# Fitting a minibinder to TATA-box-binding protein

How do you cover a sheet where greasy side chains alternate with polar ones? A binder has to shield valines, leucines and phenylalanines from water while compensating the neighbouring asparagines and threonines for the water they lose. That is the problem posed by the TATA-box-binding protein of Methanocaldococcus jannaschii. The structures and binding effects here are computed predictions, not experimental observations.

Our target: MKIMEPEIKIVNVVVSTKIGDNIDLEEVAMILENAEYEPEQFPGLVCRLSVPKVALLIFRSGKVNCTGAKSKEEAEIAIKKIIKELKDAGIDVIENPEIKIQNMVATADLGIEPNLDDIALMVEGTEYEPEQFPGLVYRLDDPKVVVLIFGSGKVVITGLKSEEDAKRALKKILDTIKEVQEL

Our starting design, a helical minibinder of 94 residues: SEEEVKIKKEEIKKAILVYAETFIEALYPAVMEVAGTPEAVRGAYKALLSDFIDTIMKIIYDELSPLQQKILSKIKDELMKDAKEILEEIIKRN

The predicted pose of the binder on its target:
């Protein structure tokens, strides 16, 4: 191969799950450390954990959202900690809820130096204003993601739903650059 | 009332901004490594925060009252501005 296979690093995951029904968030606010709950103004309880370092939103419906985790597994650890604390305090919760990835951010190194001016000229769905921002913004439709491409060949991909989509997006980016640069 | 709407708006923003701060902090080392300078980091976060805020707004929408949904639909620009201020504090600390 002319270039090394790029390594993908997942750096943030936003997940959602459901831990029950009709959760008493006033009771939850008394149980969980670092919880904020103002129900007349916002229906969700906001909770921060330090290990792993995440923020959670918990709703009366039993929906839980988690951000700040570096992997789905880390988000699962955080959610299981909350479940254990609530269960130990006598709140009826689902012990092993299904966890859904809502958004992922990944980084990668393409291993080549892209010509961002040529990409901006030839490729639809791009924005490149180097005097304002040194990266090119590339909006893919399939997978539906936003890619930031830097002249160094490093990229950031956001809006991902899976690692498989990260690989697909990266392949499309590489193929596009090769076509533009005739590599 | 107008005052009641303003108070609800600020509490909705506060909740989302805790989430945004956690997102910014988690990503910052990786974004700095890729972008290379604080100026480039600011530019990268423009796209990252826009996508993240859209994600959170979509996730929480069905949990909100009709009034809160209407408020949410109008505050993305305010959320982006406030999140950028949070980013500036994080850049300063690093």
């Amino acid at each position: 191969m002319k270039i090394m296979e790029p390594e993908i690093k997942i750096v943030n995951v936003v997940v959602s799950t459901k831990i029950g029904d009709n959760i008493d968030l006033e009771e939850v606010a008394m149980i969980l450390e670092n919880a904020e709950y103002e129900p007349e103004q916002f229906p969700g309880l906001v909770c921060r954990l330090s290990v792993p370092k995440v923020a959670l939103l918990i709703f009366r419906s039993g929906k839980v959202n988690c951000t700040g985790a570096k992997s789905k597994e880390e988000a699962e650890i955080a959610i299981k900690k909350i479940i254990k604390e609530l269960k130990d305090a006598g709140i009826d919760v689902i012990e092993n809820p299904e966890i859904k990835i809502q958004n992922m951010v990944a980084t990668a190194d393409l291993g080549i130096e892209p010509n961002l001016d040529d990409i901006a000229l030839m490729v639809e769905g791009t924005e490149y204003e180097p005097e304002q921002f040194p990266g090119l913004v590339y909006r893919l439709d399939d997978p539906k993601v936003v890619v930031l491409i830097f002249g160094s060949g490093k990229v950031v991909i956001t809006g991902l739903k899976s690692e498989e989509d990260a690989k697909r997006a990266l392949k499309k980016i590489l193929d596009t650059i090769k076509e533009v640069q005739e590599l | 009332s107008e005052e009641e709407v303003k108070i609800k708006k600020e509490e909705i923003k506060k909740a989302i901004l805790v989430y945004a701060e956690t997102f910014i902090e988690a990503l910052y080392p990786a974004v700095m490594e890729v972008a290379g300078t604080p100026e480039a980091v600011r530019g990268a976060y423009k796209a990252l925060l826009s996508d993240f805020i859209d994600t959170i707004m979509k996730i929480i929408y069905d949990e909100l009252s009709p009034l809160q949904q209407k408020i949410l639909s109008k505050i993305k620009d305010e959320l982006m501005k406030d999140a950028k201020e949070i980013l500036e504090e994080i850049i300063k600390r690093n």

Each variant is built on, and compared with, the best design so far, which we call the template.

## 1. D51N

D51N scores level with the template, so we leave it aside. On the binder's second helix, aspartate and asparagine both hydrogen-bond to the target's N103 and T158, although only aspartate reaches the backbone of G159. The charge appears dispensable.

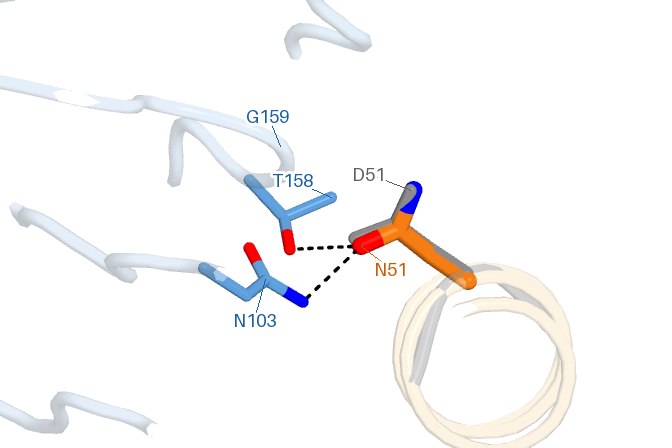
D51N beside target N103, T158 and G159, with the old side chain gray, the new one orange and target residues blue. Only one of the repeated predictions is pictured each time, with dashes for its possible hydrogen bonds; the description keeps to bonds found in a majority of the models.

## 2. V18T

V18T makes no clear predicted difference and is not kept. In the first helix, valine rests against the target's V46 and R48. Threonine, similar in shape, still meets V46, while its backbone hydrogen-bonds to R48.

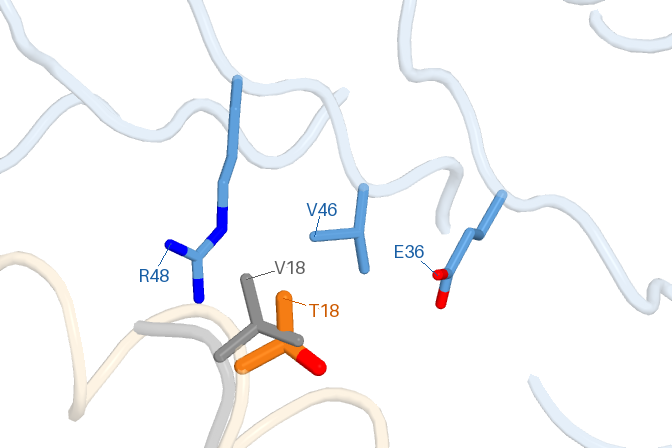
V18T with target E36, V46 and R48.

## 3. A26W

With A26W, the modelled interface deteriorates sharply. The first-helix alanine sits against the target's G68. Tryptophan spreads onto A69 and K70 and hydrogen-bonds to the target backbone, but binder Y19 rearranges its contacts and E21 loses its salt bridge to target R48. The bulky ring probably disturbs how the helix sits.

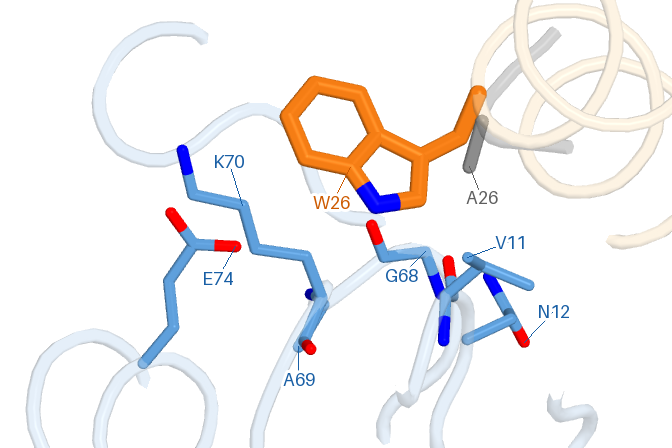
A26W with target V11, G68, A69 and K70.

## 4. V34L + E63I

V34L + E63I brings a large predicted loss. In the template, binder V34 nestles among the target's T107, F150, K154 and V156, while binder E63 touches F59 and hydrogen-bonds to S61. The variant cannot be placed reliably on the target, so contacts cannot tell us which edit is responsible.

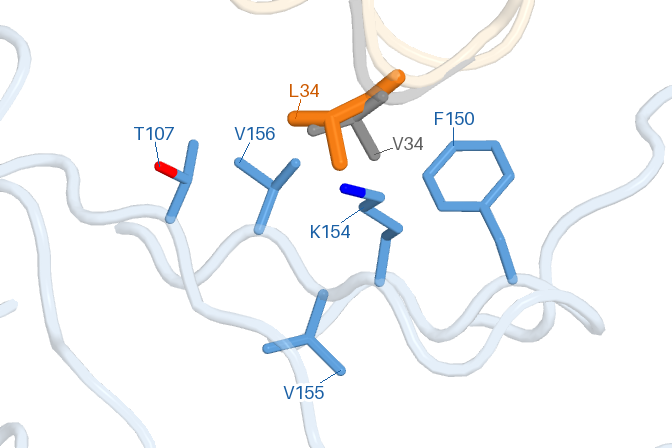
V34L with target T107, F150, K154 and V156.

## 5. K8N + V18E + E25W

K8N + V18E + E25W underperforms in silico. Binder position 8 lets go of the target's E40 and Q41, and position 25 gives up its salt bridge to K53. The new glutamate also lies near the target's E36, where like charges should repel. Any of these first-helix changes could contribute.

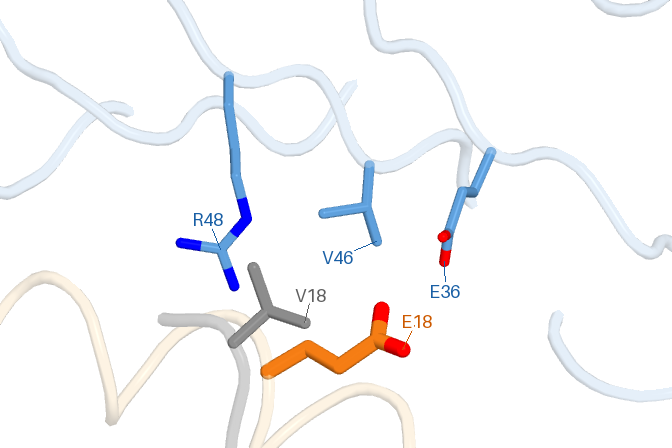
V18E with target E36, V46 and R48.

## 6. A47I

A47I scores above the template and replaces it. On the second helix, alanine hardly reaches the target's V146 and L148, whereas isoleucine settles against both. The likely benefit is that a larger hydrocarbon side chain buries a hydrophobic patch that was poorly covered.

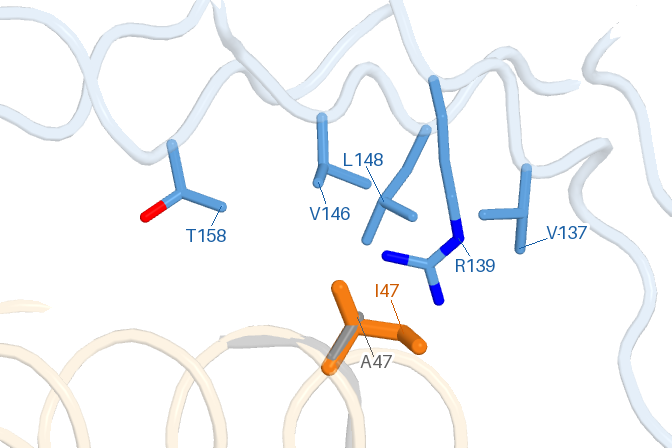
A47I with target R139, V146 and L148.

## 7. Y19Q + L27T

Y19Q + L27T gives a large predicted gain, and both edits carry forward. Tyrosine lies across the target's strands at A55 to L57 and N65 to T67, bonding to backbone. Glutamine still touches A55 and L57 but hydrogen-bonds to the side chains of N65 and T67. Farther along the first helix, threonine retains leucine's contacts with target V11 and N12, though not V105. Smaller polar groups may suit this partly polar surface, but we cannot divide the credit.

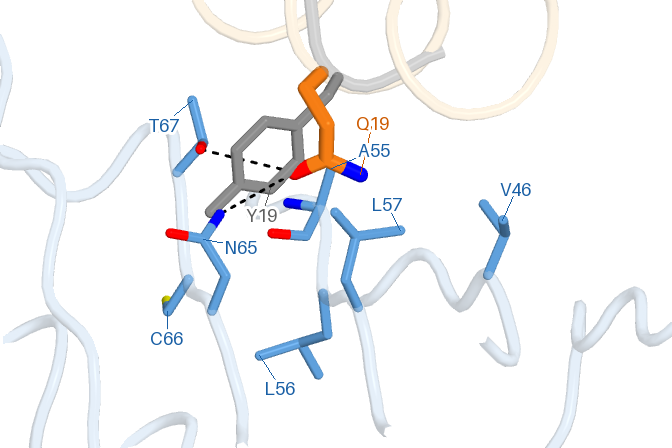
Y19Q with target A55, L57, N65 and T67.

## 8. V18T

On this template, V18T is again neutral in silico and is set aside. Threonine touches the target's V46 and R48 just as valine does, suggesting that the hydroxyl is tolerated without adding much.

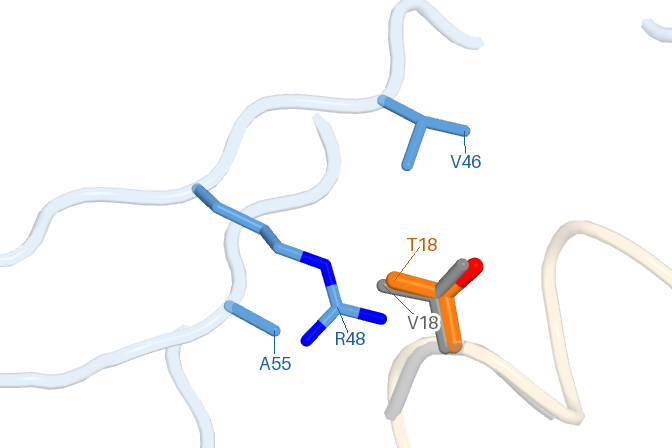
V18T with target V46, R48 and A55.

## 9. I60M + E63V

I60M + E63V is expected to hurt. Near the end of the second helix, isoleucine spans the target's F42 and F59, while methionine meets only F42. Valine keeps glutamate's contact with F59 but loses target K63 and the hydrogen bond to S61. Either edit could loosen this corner.

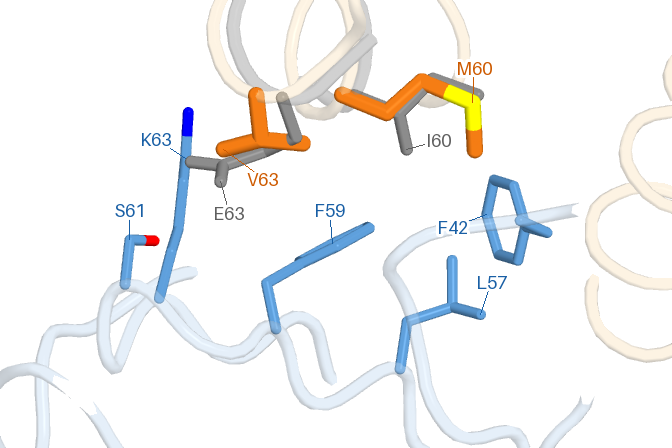
I60M + E63V with target F42, F59, S61 and K63.

## 10. F23L + A26N + D51Q

F23L + A26N + D51Q roughly ties with the template, which stays. Leucine keeps the target's N12 but loses V105, and asparagine adds hydrogen bonds to the backbone of target K53 and G68. Glutamine holds T158 and G159, yet both it and binder T55 lose their bonds to target N103. Gains and losses may cancel.

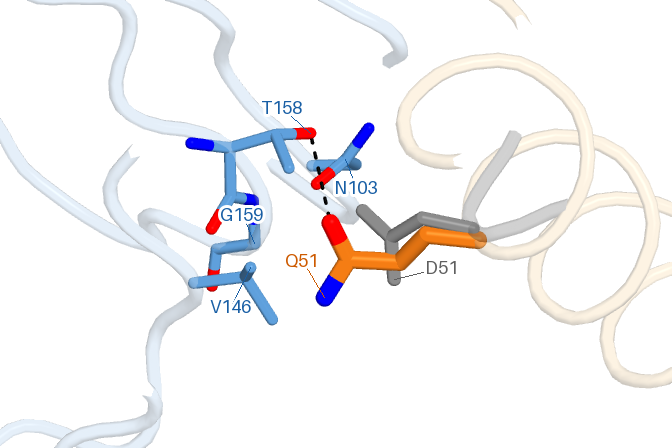
D51Q with target N103, T158 and G159.

## 11. V34M + I60K

V34M + I60K scores below the template. Methionine keeps most of valine's partners but misses the target's V155. Lysine still reaches target F42 and F59 and adds L57, but it brings a charge among hydrophobic groups. The cost of stripping water from that charge is one plausible explanation, and a poorer fit at binder position 34 is another.

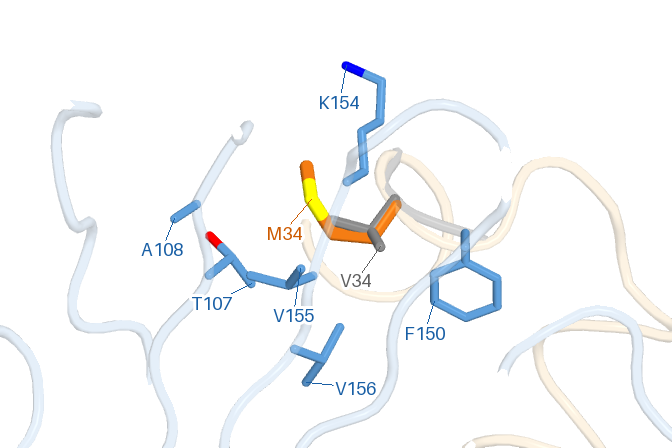
V34M with target T107, F150, K154, V155 and V156.

## 12. Q19Y + Q68I

The modelled interface deteriorates with Q19Y + Q68I. Tyrosine regains its broad footprint, but glutamine's bonds to the side chains of target N65 and T67 disappear. On the third helix, isoleucine only grazes target Q41, whose backbone Q68 had bonded. The result fits a preference for glutamine at 19, although the second edit prevents a clean test.

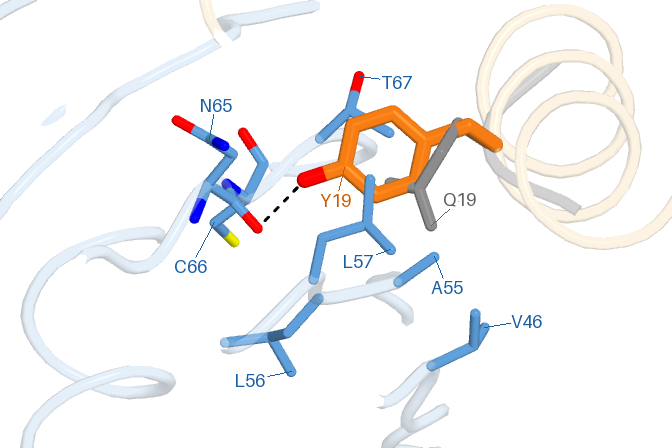
Q19Y with target A55, L57, N65, C66 and T67.

## 13. K8L + V18T + D51N

K8L + V18T + D51N leaves the prediction essentially unchanged, and the template stands. Leucine loses lysine's bond to the backbone of target E40 but stays against Q41. Threonine retains target V46, and asparagine retains N103 and T158. The contacts that fall away seem to matter little together.

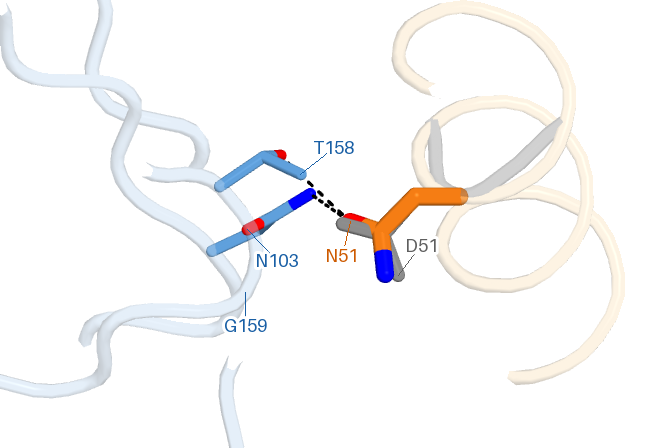
D51N with target N103, T158 and G159.

## 14. E11G + D51N + I59Q

E11G + D51N + I59Q slightly outperforms the template in silico and takes its place. On the second helix, isoleucine 59 leans on the target's N65 and Q102; glutamine leaves N65 but adds side-chain hydrogen bonds to target K63 and Q102. Glycine largely gives up glutamate's contacts with target E38 and Q41, and asparagine behaves as before. The new bonds may explain the small gain, but no variant isolates them.

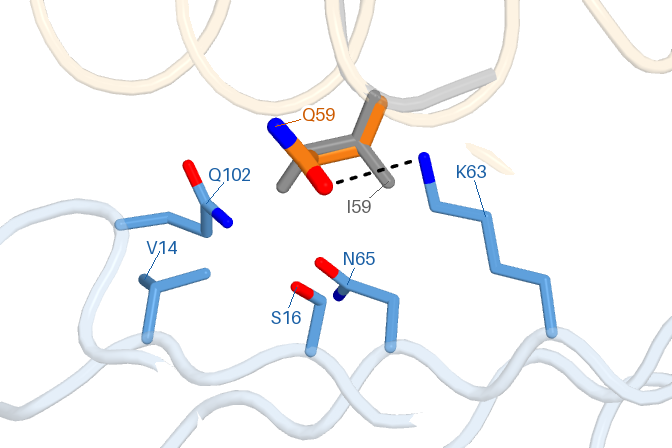
I59Q with target K63, N65 and Q102.

## 15. E21Y + F52Q

E21Y + F52Q is expected neither to help nor to hurt, and is not kept. Tyrosine forfeits the salt bridge to target R48. Glutamine trades phenylalanine's contacts with target V14 and T67 for a hydrogen bond to N103, while binder N51 and T55 lose theirs to that residue. The contacts do not readily explain why this costs so little.

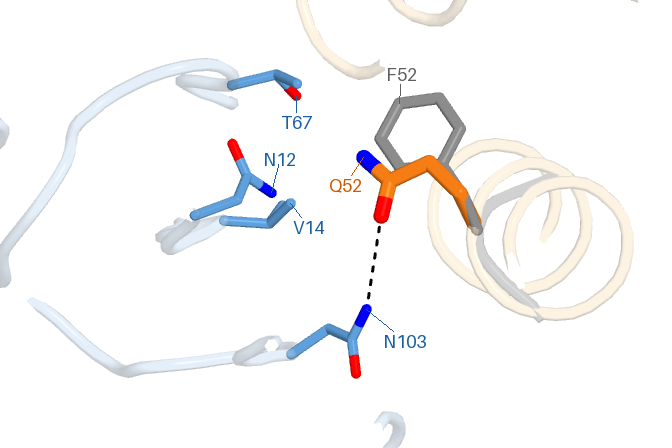
F52Q with target V14, T67 and N103.

## 16. V18W

V18W scores about even with the template, so valine stays. Tryptophan keeps the target's V46 and R48 and extends to E36 and C47. There seems to be room for a large ring here, but no reward for it.

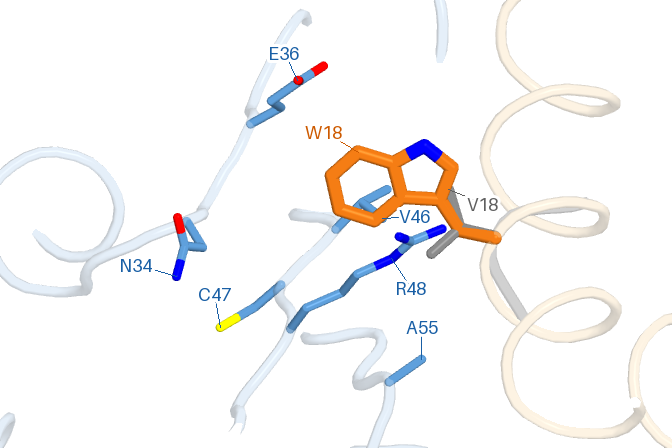
V18W with target E36, V46, C47 and R48.

## What this target wants

The best design is variant 14, which carries E11G + Y19Q + L27T + A47I + D51N + I59Q. It scores far above the start, and its interface is predicted with confidence.

Its sequence: SEEEVKIKKEGIKKAILVQAETFIEATYPAVMEVAGTPEAVRGAYKILLSNFIDTIMKQIYDELSPLQQKILSKIKDELMKDAKEILEEIIKRN

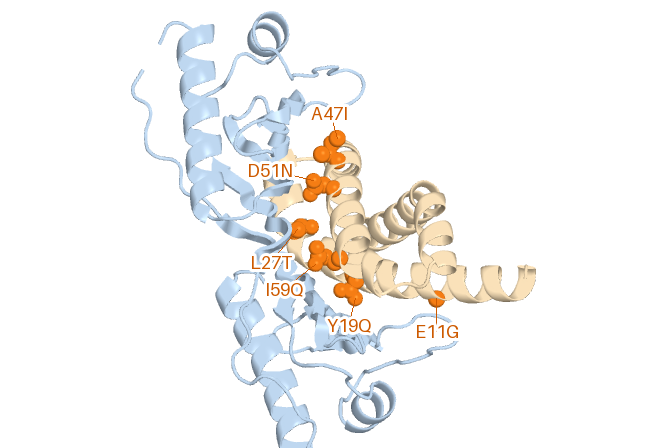
The final complex, with the target pale blue, the binder pale orange and side chains that differ from the start as orange spheres.

The predictions favor hydrophobic side chains over the target's hydrophobic patches. The clearest case is binder I47 against V146 and L148. Binder V34, near F150 and V156, and I60, against F42 and F59, also look worth keeping, although they are changed only in combinations.

Over polar stretches, the predictions favor hydrogen-bonding partners: binder Q19 by target N65 and T67, introduced together with T27; aspartate or asparagine at 51 for target N103 and T158; E63 for target S61; and, more tentatively, Q59 for target K63 and Q102.

Binder position 18 accepts valine, threonine or tryptophan, whereas tryptophan at 26 is strongly disfavored. With less certainty, the predictions also argue against an acid beside target E36, a charge against F42 and F59, and a purely hydrophobic replacement for binder E63.